# Varying a Minibinder Against a Bacterial Phosphatase

The target, a bacterial phosphatase or one domain of it: MQTEQGDLVQKAKAGEFDVIVHGCNCFCQMGAGIAKTIKQVFPAAYQADLTTVAGDRTKLGTYSIAQVDVPGRVLVIVNGYTQYQWRGSGLKADYAAIRQVFRAVKQAYAGRRIGYPALGAGLAGGDWSLIAAIIDEELAGEEHVFVQWRK

The starting minibinder, 92 residues long: SEEEELQLQLQMKLEALDELEFFLNDFADELKPDDVKMIKDVLKEAQKWFKKNAKKLSKDDQKKFRKMFKKVKDKYDKAYEEFLKRERARNQ

A model of the two together, with the target as the first chain:
């Protein structure tokens, strides 16, 4: 796994990635962490999320997209449905859904530069070592970068 | 490296606390028992992690964690008192 330190959203805005992937719940709630930043900087991503049915469990493992003009390219923002709910105790990250999202991202965006944060970790309760291994497996042969938050 | 892993762990704890602050800002007056369990677990694990690892962190990172943890903990304590009042009223 290739790793950079910094701000994924600012790097994407500067045209460093063709595609960025972030984790979403199935309830159209982009209110904290990097999802809040994506909503603020790229409101089209939240508008794409809002076109889906809030609470629809069948969204797990799928994604919605927004396309945004940035310097030198059209950026694709992938709202990956990697957890069902955002509320309540216990593990919310869905490892099978994470695998399905990144598999689908490879199929749709092969040959593109792909960036992502530590999705599924944090309040979602996922094990980043396991999630990172899933991403490396599903994006094998692709140019993909984990951007570790650093201010 | 160990330093990179520690920084990742710190980032995960800070993100969980930020998400928890957002939750409390919107849902403090309608907490459910499972929400209380979630918040207690997150705060407990963050504090346990910090006690174990604080001296390995920079002074700035220690201050950042303490500030964020206190902010969320104070909001939770207030919300928990209101949760208890609602639970007592519901059981009467």
């Amino acid at each position: 796994m290739q790793t950079e330190q910094g701000d994924l959203v600012q790097k994407a805005k500067a045209g460093e990635f063709d595609v960025i992937v972030h984790g979403c719940n199935c309830f159209c709630q982009m209110g904290a962490g990097i999802a809040k930043t994506i909503k603020q900087v790229f409101p089209a991503a939240y508008q794409a999320d809002l076109t889906t049915v809030a609470g629809d469990r069948t969204k797990l493992g799928t994604y919605s997209i927004a396309q945004v003009d940035v310097p030198g390219r059209v950026l694709v923002i992938v709202n990956g449905y990697t957890q069902y709910q955002w509320r309540g105790s216990g593990l919310k990250a869905d490892y099978a859904a994470i695998r399905q999202v990144f598999r689908a991202v490879k199929q749709a965006y092969a040959g593109r530069r792909i960036g992502y944060p530590a999705l599924g970790a944090g309040l979602a309760g996922g094990d980043w070592s396991l999630i990172a291994a899933i991403i490396d497996e599903e994006l094998a042969g692709e140019e993909h970068v984990f951007v570790q938050w650093r201010k | 490296s160990e330093e990179e892993e520690l920084q990742l762990q710190l980032q995960m704890k800070l993100e969980a606390l930020d998400e928890l602050e957002f939750f409390l800002n919107d849902f403090a007056d309608e907490l459910k028992p499972d929400d209380v369990k979630m918040i207690k677990d997150v705060l407990k694990e963050a504090q346990k992690w910090f006690k174990k690892n604080a001296k390995k962190l920079s002074k700035d990172d220690q201050k950042k964690f303490r500030k964020m943890f206190k902010k969320v903990k104070d909001k939770y304590d207030k919300a928990y008192e209101e949760f208890l009042k609602r639970e007592r009223a519901r059981n009467q």

The site consisted largely of target loops, around A32, from W86 to S89, and from A121 to L123, together with W128 on a helix and F146, Q148 and W149 on a strand. The binder laid helix 1 across this surface, while the following loop and helix 2 mainly faced the target's W86–S89 loop.

All structures and binding outcomes here were computed by a model, and none was measured. Each design was made from the best one so far, called the reference, and compared with it. Changes always refer to binder residues.

## 1. E30→Q

The E30→Q design was compared with the starting reference, and its predicted binding was about the same. Position 30, in the loop after helix 1, formed a backbone hydrogen bond to target R87 with either residue, which may explain the tolerance. Binder F27 lost its contact with R87. The change was not kept.

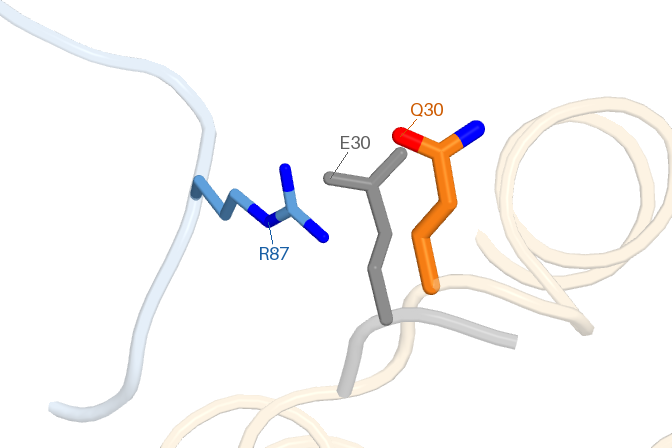
E30→Q beside target R87, with the old side chain in gray, the new one in orange and the target in blue. The close-ups each come from a single predicted structure, whose polar contacts are dashed; only those that persist from model to model count as bonds in the text.

## 2. F22→W + K64→E

Of the reference and the F22→W + K64→E design, the better predicted binder was the new design, by a wide margin. On helix 1, F22 had rested against target A32, whereas the larger tryptophan also reached Q29, G31 and W86. Position 64, on helix 3, made no lasting target contact before or after. Elsewhere, binder Q7 gained a hydrogen bond to target R150, while binder M12, A16 and F27 lost contact with target A118, G122 and R87, respectively.

Broader aromatic packing was a plausible contributor, but the changes came together and neither could take sole credit. Both entered the new reference.

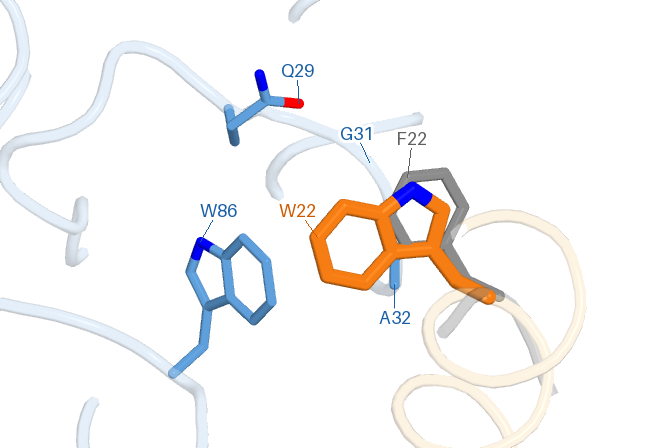
F22→W with target Q29, G31, A32 and W86.

## 3. E19→L

The E19→L design was predicted to fall far short of the reference. On helix 1, E19 had lain against target A32 and L123 and hydrogen-bonded to the L123 backbone. Leucine kept the packing and added target W86, but its side chain could not form the bond. Other contacts shifted along the helix: binder M12 and A16 gained some, while Q7, L8 and L20 lost theirs with target R150, F146 and L123, respectively.

A polar group may suit this exposed target backbone better than a hydrocarbon does. E19 was retained.

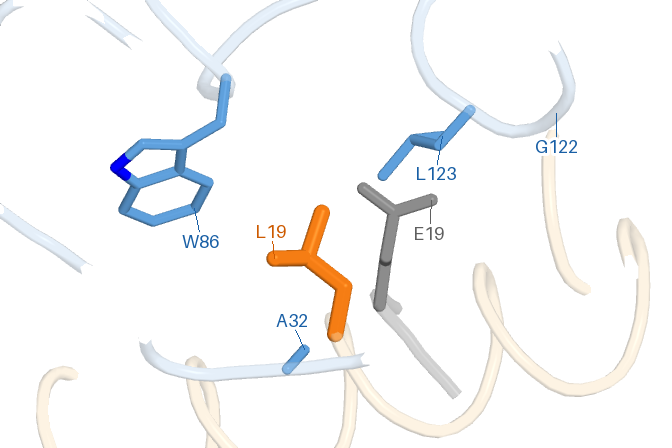
E19→L with target A32, W86, G122 and L123.

## 4. L8→N + D35→Y

When L8→N + D35→Y was assessed against the reference, its predicted binding was far worse. L8, on helix 1, had nestled against target W128, F146 and Q148. D35, on helix 2, had formed a salt bridge with target R87 and a hydrogen bond to the G88 backbone.

The altered binder could not be placed reliably, so its contacts were unknown. The loss of a hydrophobic anchor, of a charge pair or of both could have been responsible. Neither change was kept.

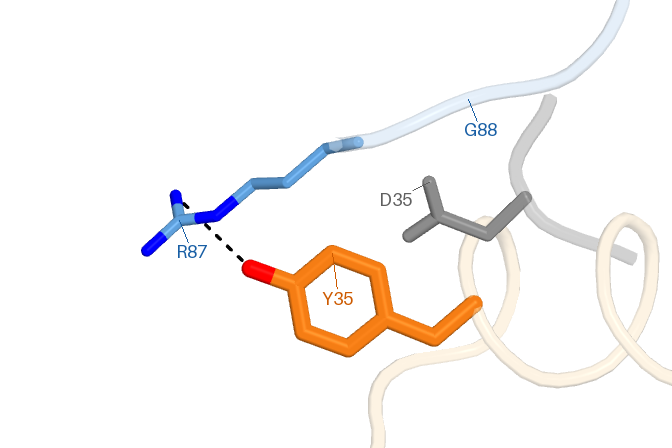
D35→Y with target R87 and G88.

## 5. F27→M

Between the reference and F27→M, the prediction strongly favored the reference. Both side chains touched target W86 from helix 1. With methionine, however, binder E19 and W22 lost contact with target A32 and Q29, respectively. Binder E30 also lost its salt bridge to target R87, and binder K32 came close to that like-charged arginine.

The rigid ring may have supported the neighboring interface in a way that flexible methionine could not. F27 stayed.

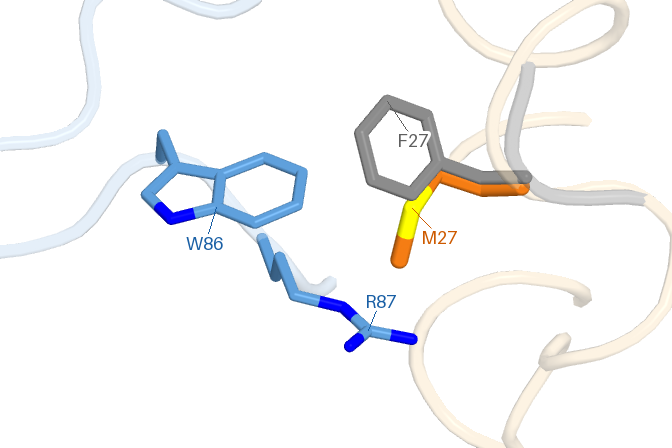
F27→M with target W86 and R87, the old binder superimposed on the new pose.

## 6. M12→I

The M12→I design outperformed the reference in predicted binding. On helix 1, methionine had touched target A121 and W128. Isoleucine kept only A121, while binder A16 regained contact with target G122.

The contacts alone did not explain the gain, although a shorter, branched side chain may give up less freedom on binding. This design became the reference.

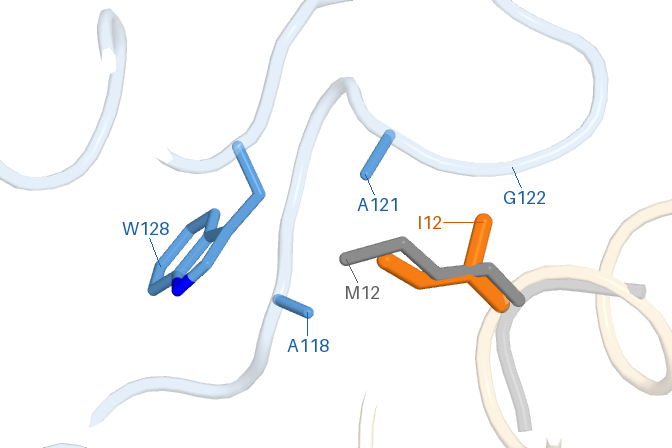
M12→I with target A118, A121, G122 and W128.

## 7. F23→I

The F23→I design was weighed against the reference, and its modelled binding was judged better. On helix 1, phenylalanine had contacted target W86 and R87, while isoleucine touched only W86. Binder A16 and L31 now met target L123 and W86, respectively, and binder Q11 gained a hydrogen bond to target W149. The smaller side chain may have let its neighbors settle more closely.

Binder K37 lost contact with target S89, and binder E19 lost its hydrogen bond to the target L123 backbone, suggesting that this bond alone did not account for design 3. The change was carried forward.

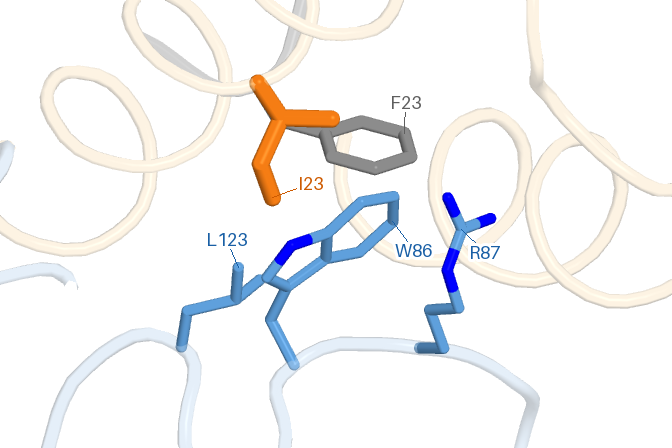
F23→I with target W86, R87 and L123.

## 8. L8→F + Q11→H

Of the reference and L8→F + Q11→H, neither was clearly the better predicted binder. On helix 1, phenylalanine kept leucine's contacts with target W128, F146 and Q148 and added A118. Histidine remained against target W149 but lacked glutamine's hydrogen bond.

The changes may have offset each other, or each may have mattered little. The reference stood.

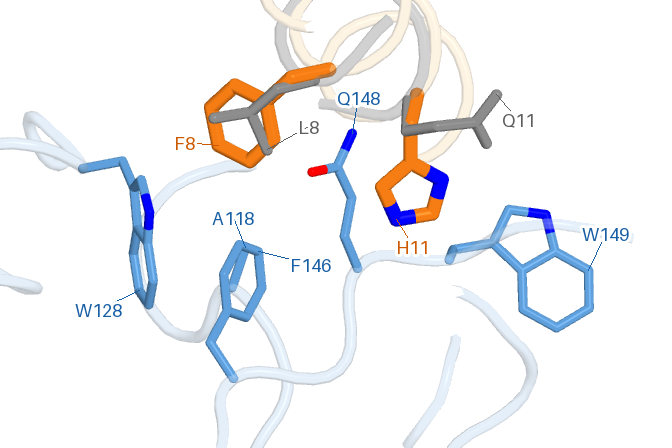
L8→F + Q11→H with target A118, W128, F146, Q148 and W149.

## 9. Q11→E + E15→Q

The Q11→E + E15→Q design roughly matched the reference in computed binding. Position 11 still lay against target W149, without the hydrogen bond. Position 15 went from grazing target I34 to grazing A118 and G122.

Moving a negative charge one turn along helix 1 thus appeared to matter little, perhaps because neither position had a charged target partner. The pair was not adopted.

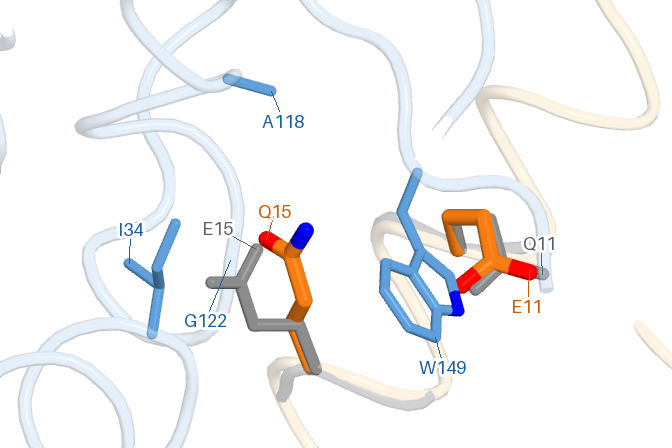
Q11→E + E15→Q with target I34, A118, G122 and W149.

## 10. E15→S

Set against the reference, E15→S was predicted to bind about equally well. Glutamate had only brushed target I34, and serine only brushed G122. This helix 1 position seemed to contribute little, whether long and charged or short and neutral. E15 remained.

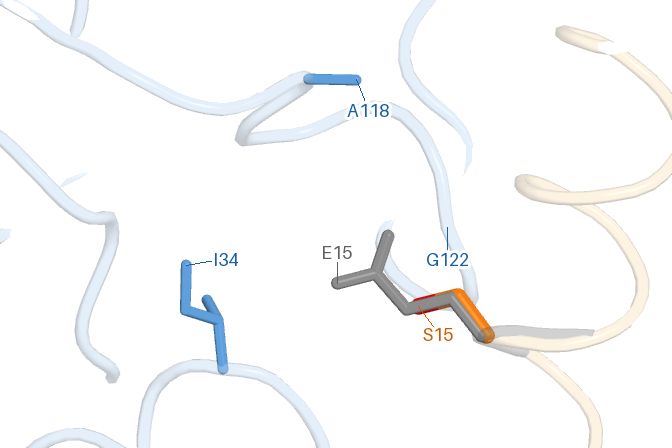
E15→S with target I34, A118 and G122.

## 11. W22→F

Between the reference and W22→F, the prediction favored neither. The restored phenylalanine lost target W86 but touched Q29, G31 and A32, a wider reach than it had in the starting binder. Binder E19 regained its hydrogen bond to the target L123 backbone.

With I12 and I23 present, either ring appeared sufficient, which cautioned against attributing the gain in design 2 to tryptophan alone. The reference kept W22.

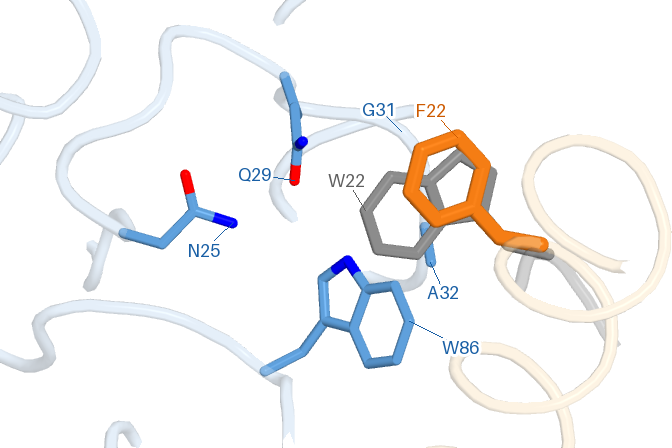
W22→F with target N25, Q29, G31, A32 and W86.

## 12. I12→V + D34→L

The I12→V + D34→L design stood about level with the reference in predicted binding. Valine preserved the contact with target A121, as might be expected of a similarly branched residue. On helix 2, leucine still touched target G88 but gave up aspartate's packing and hydrogen bonds with S89. Binder E19 again bonded to the target L123 backbone.

The S89 bonds seemed dispensable, at least in this combination. Neither change was kept.

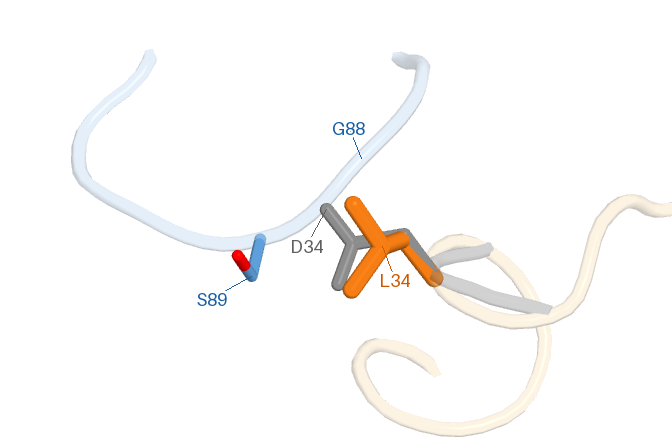
D34→L with target G88 and S89.

## 13. D35→L

The D35→L design was compared with the reference, and its computed binding was far worse. Leucine stayed against target W86 but lost the salt bridge to R87 and the hydrogen bond to the G88 backbone. Binder A16, E30 and L31 also lost interactions, and gains at E19 and M38 evidently did not compensate.

This single change suggested that the carboxylate secured helix 2 to the target loop, consistent with design 4. D35 was retained.

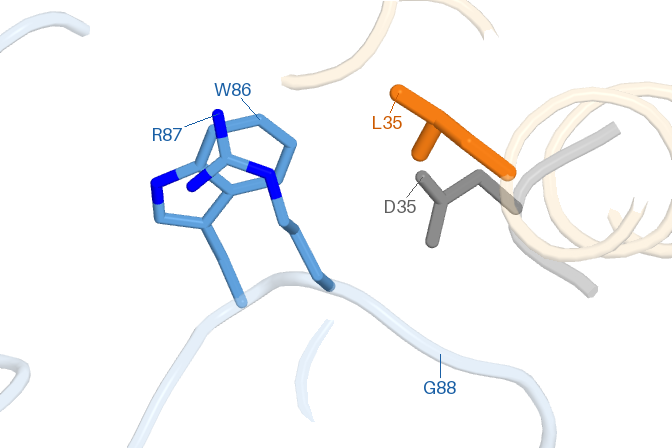
D35→L with target W86, R87 and G88.

## 14. Q7→S

Of the reference and Q7→S, neither emerged as the stronger predicted binder. Both side chains merely skimmed target Q148 and R150 from helix 1, suggesting a peripheral role. Binder Q11 lost its hydrogen bond to target W149 at no evident cost. The reference was unchanged.

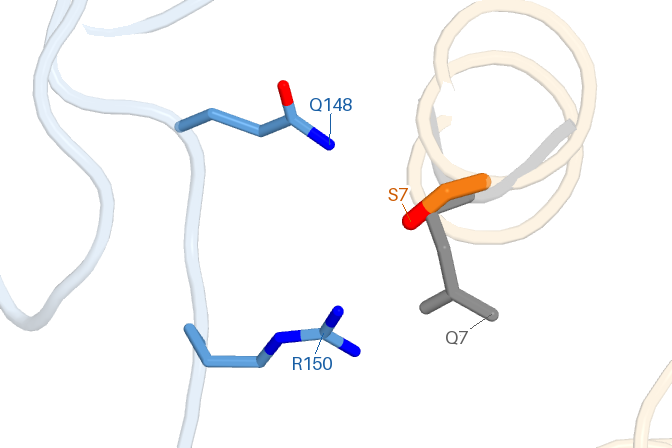
Q7→S with target Q148 and R150.

## 15. E30→H + L31→V

The E30→H + L31→V design was predicted to perform much like the reference. In the binder loop, histidine kept the backbone hydrogen bond to target R87 but lost the salt bridge. Valine gave up leucine's contact with target W86 and only grazed R87.

These side-chain interactions appeared less important than those of nearby binder D35. The pair was not adopted.

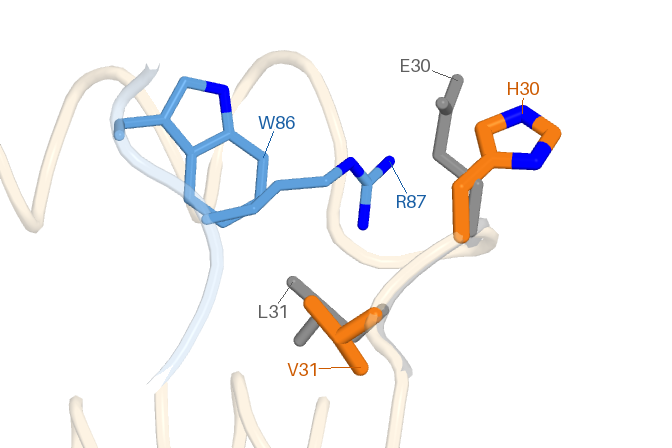
E30→H + L31→V with target W86 and R87.

## The final design and what the target favored

The best design overall was design 7, carrying M12→I + F22→W + F23→I + K64→E. It was predicted to bind far better than the start, with a confidently modelled interface.

Its sequence: SEEEELQLQLQIKLEALDELEWILNDFADELKPDDVKMIKDVLKEAQKWFKKNAKKLSKDDQKEFRKMFKKVKDKYDKAYEEFLKRERARNQ

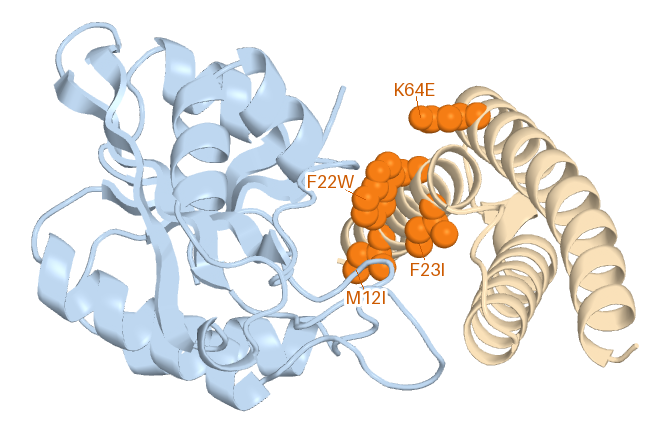
The final complex, with the target in pale blue, the binder in pale orange and side chains that differ from the start as orange spheres.

The predictions favored a binder that held the target's W86–S89 loop through both charge and packing: aspartate at 35 for target R87 and the G88 backbone, with phenylalanine at 27 and isoleucine at 23 against W86. Along helix 1, they favored glutamate at 19 beside target L123, an aromatic ring at 22 over target Q29, G31 and A32, and a compact branched residue at 12 against target A121. Leucine or phenylalanine at 8 fitted target W128 and F146, although that position was never changed alone.

Binder positions 7, 11, 15, 30, 31 and 34 tolerated the alternatives tried. The changes to avoid, according to the predictions, were hydrophobic replacements for the acids at 19 and 35, and a flexible chain in place of the ring at 27.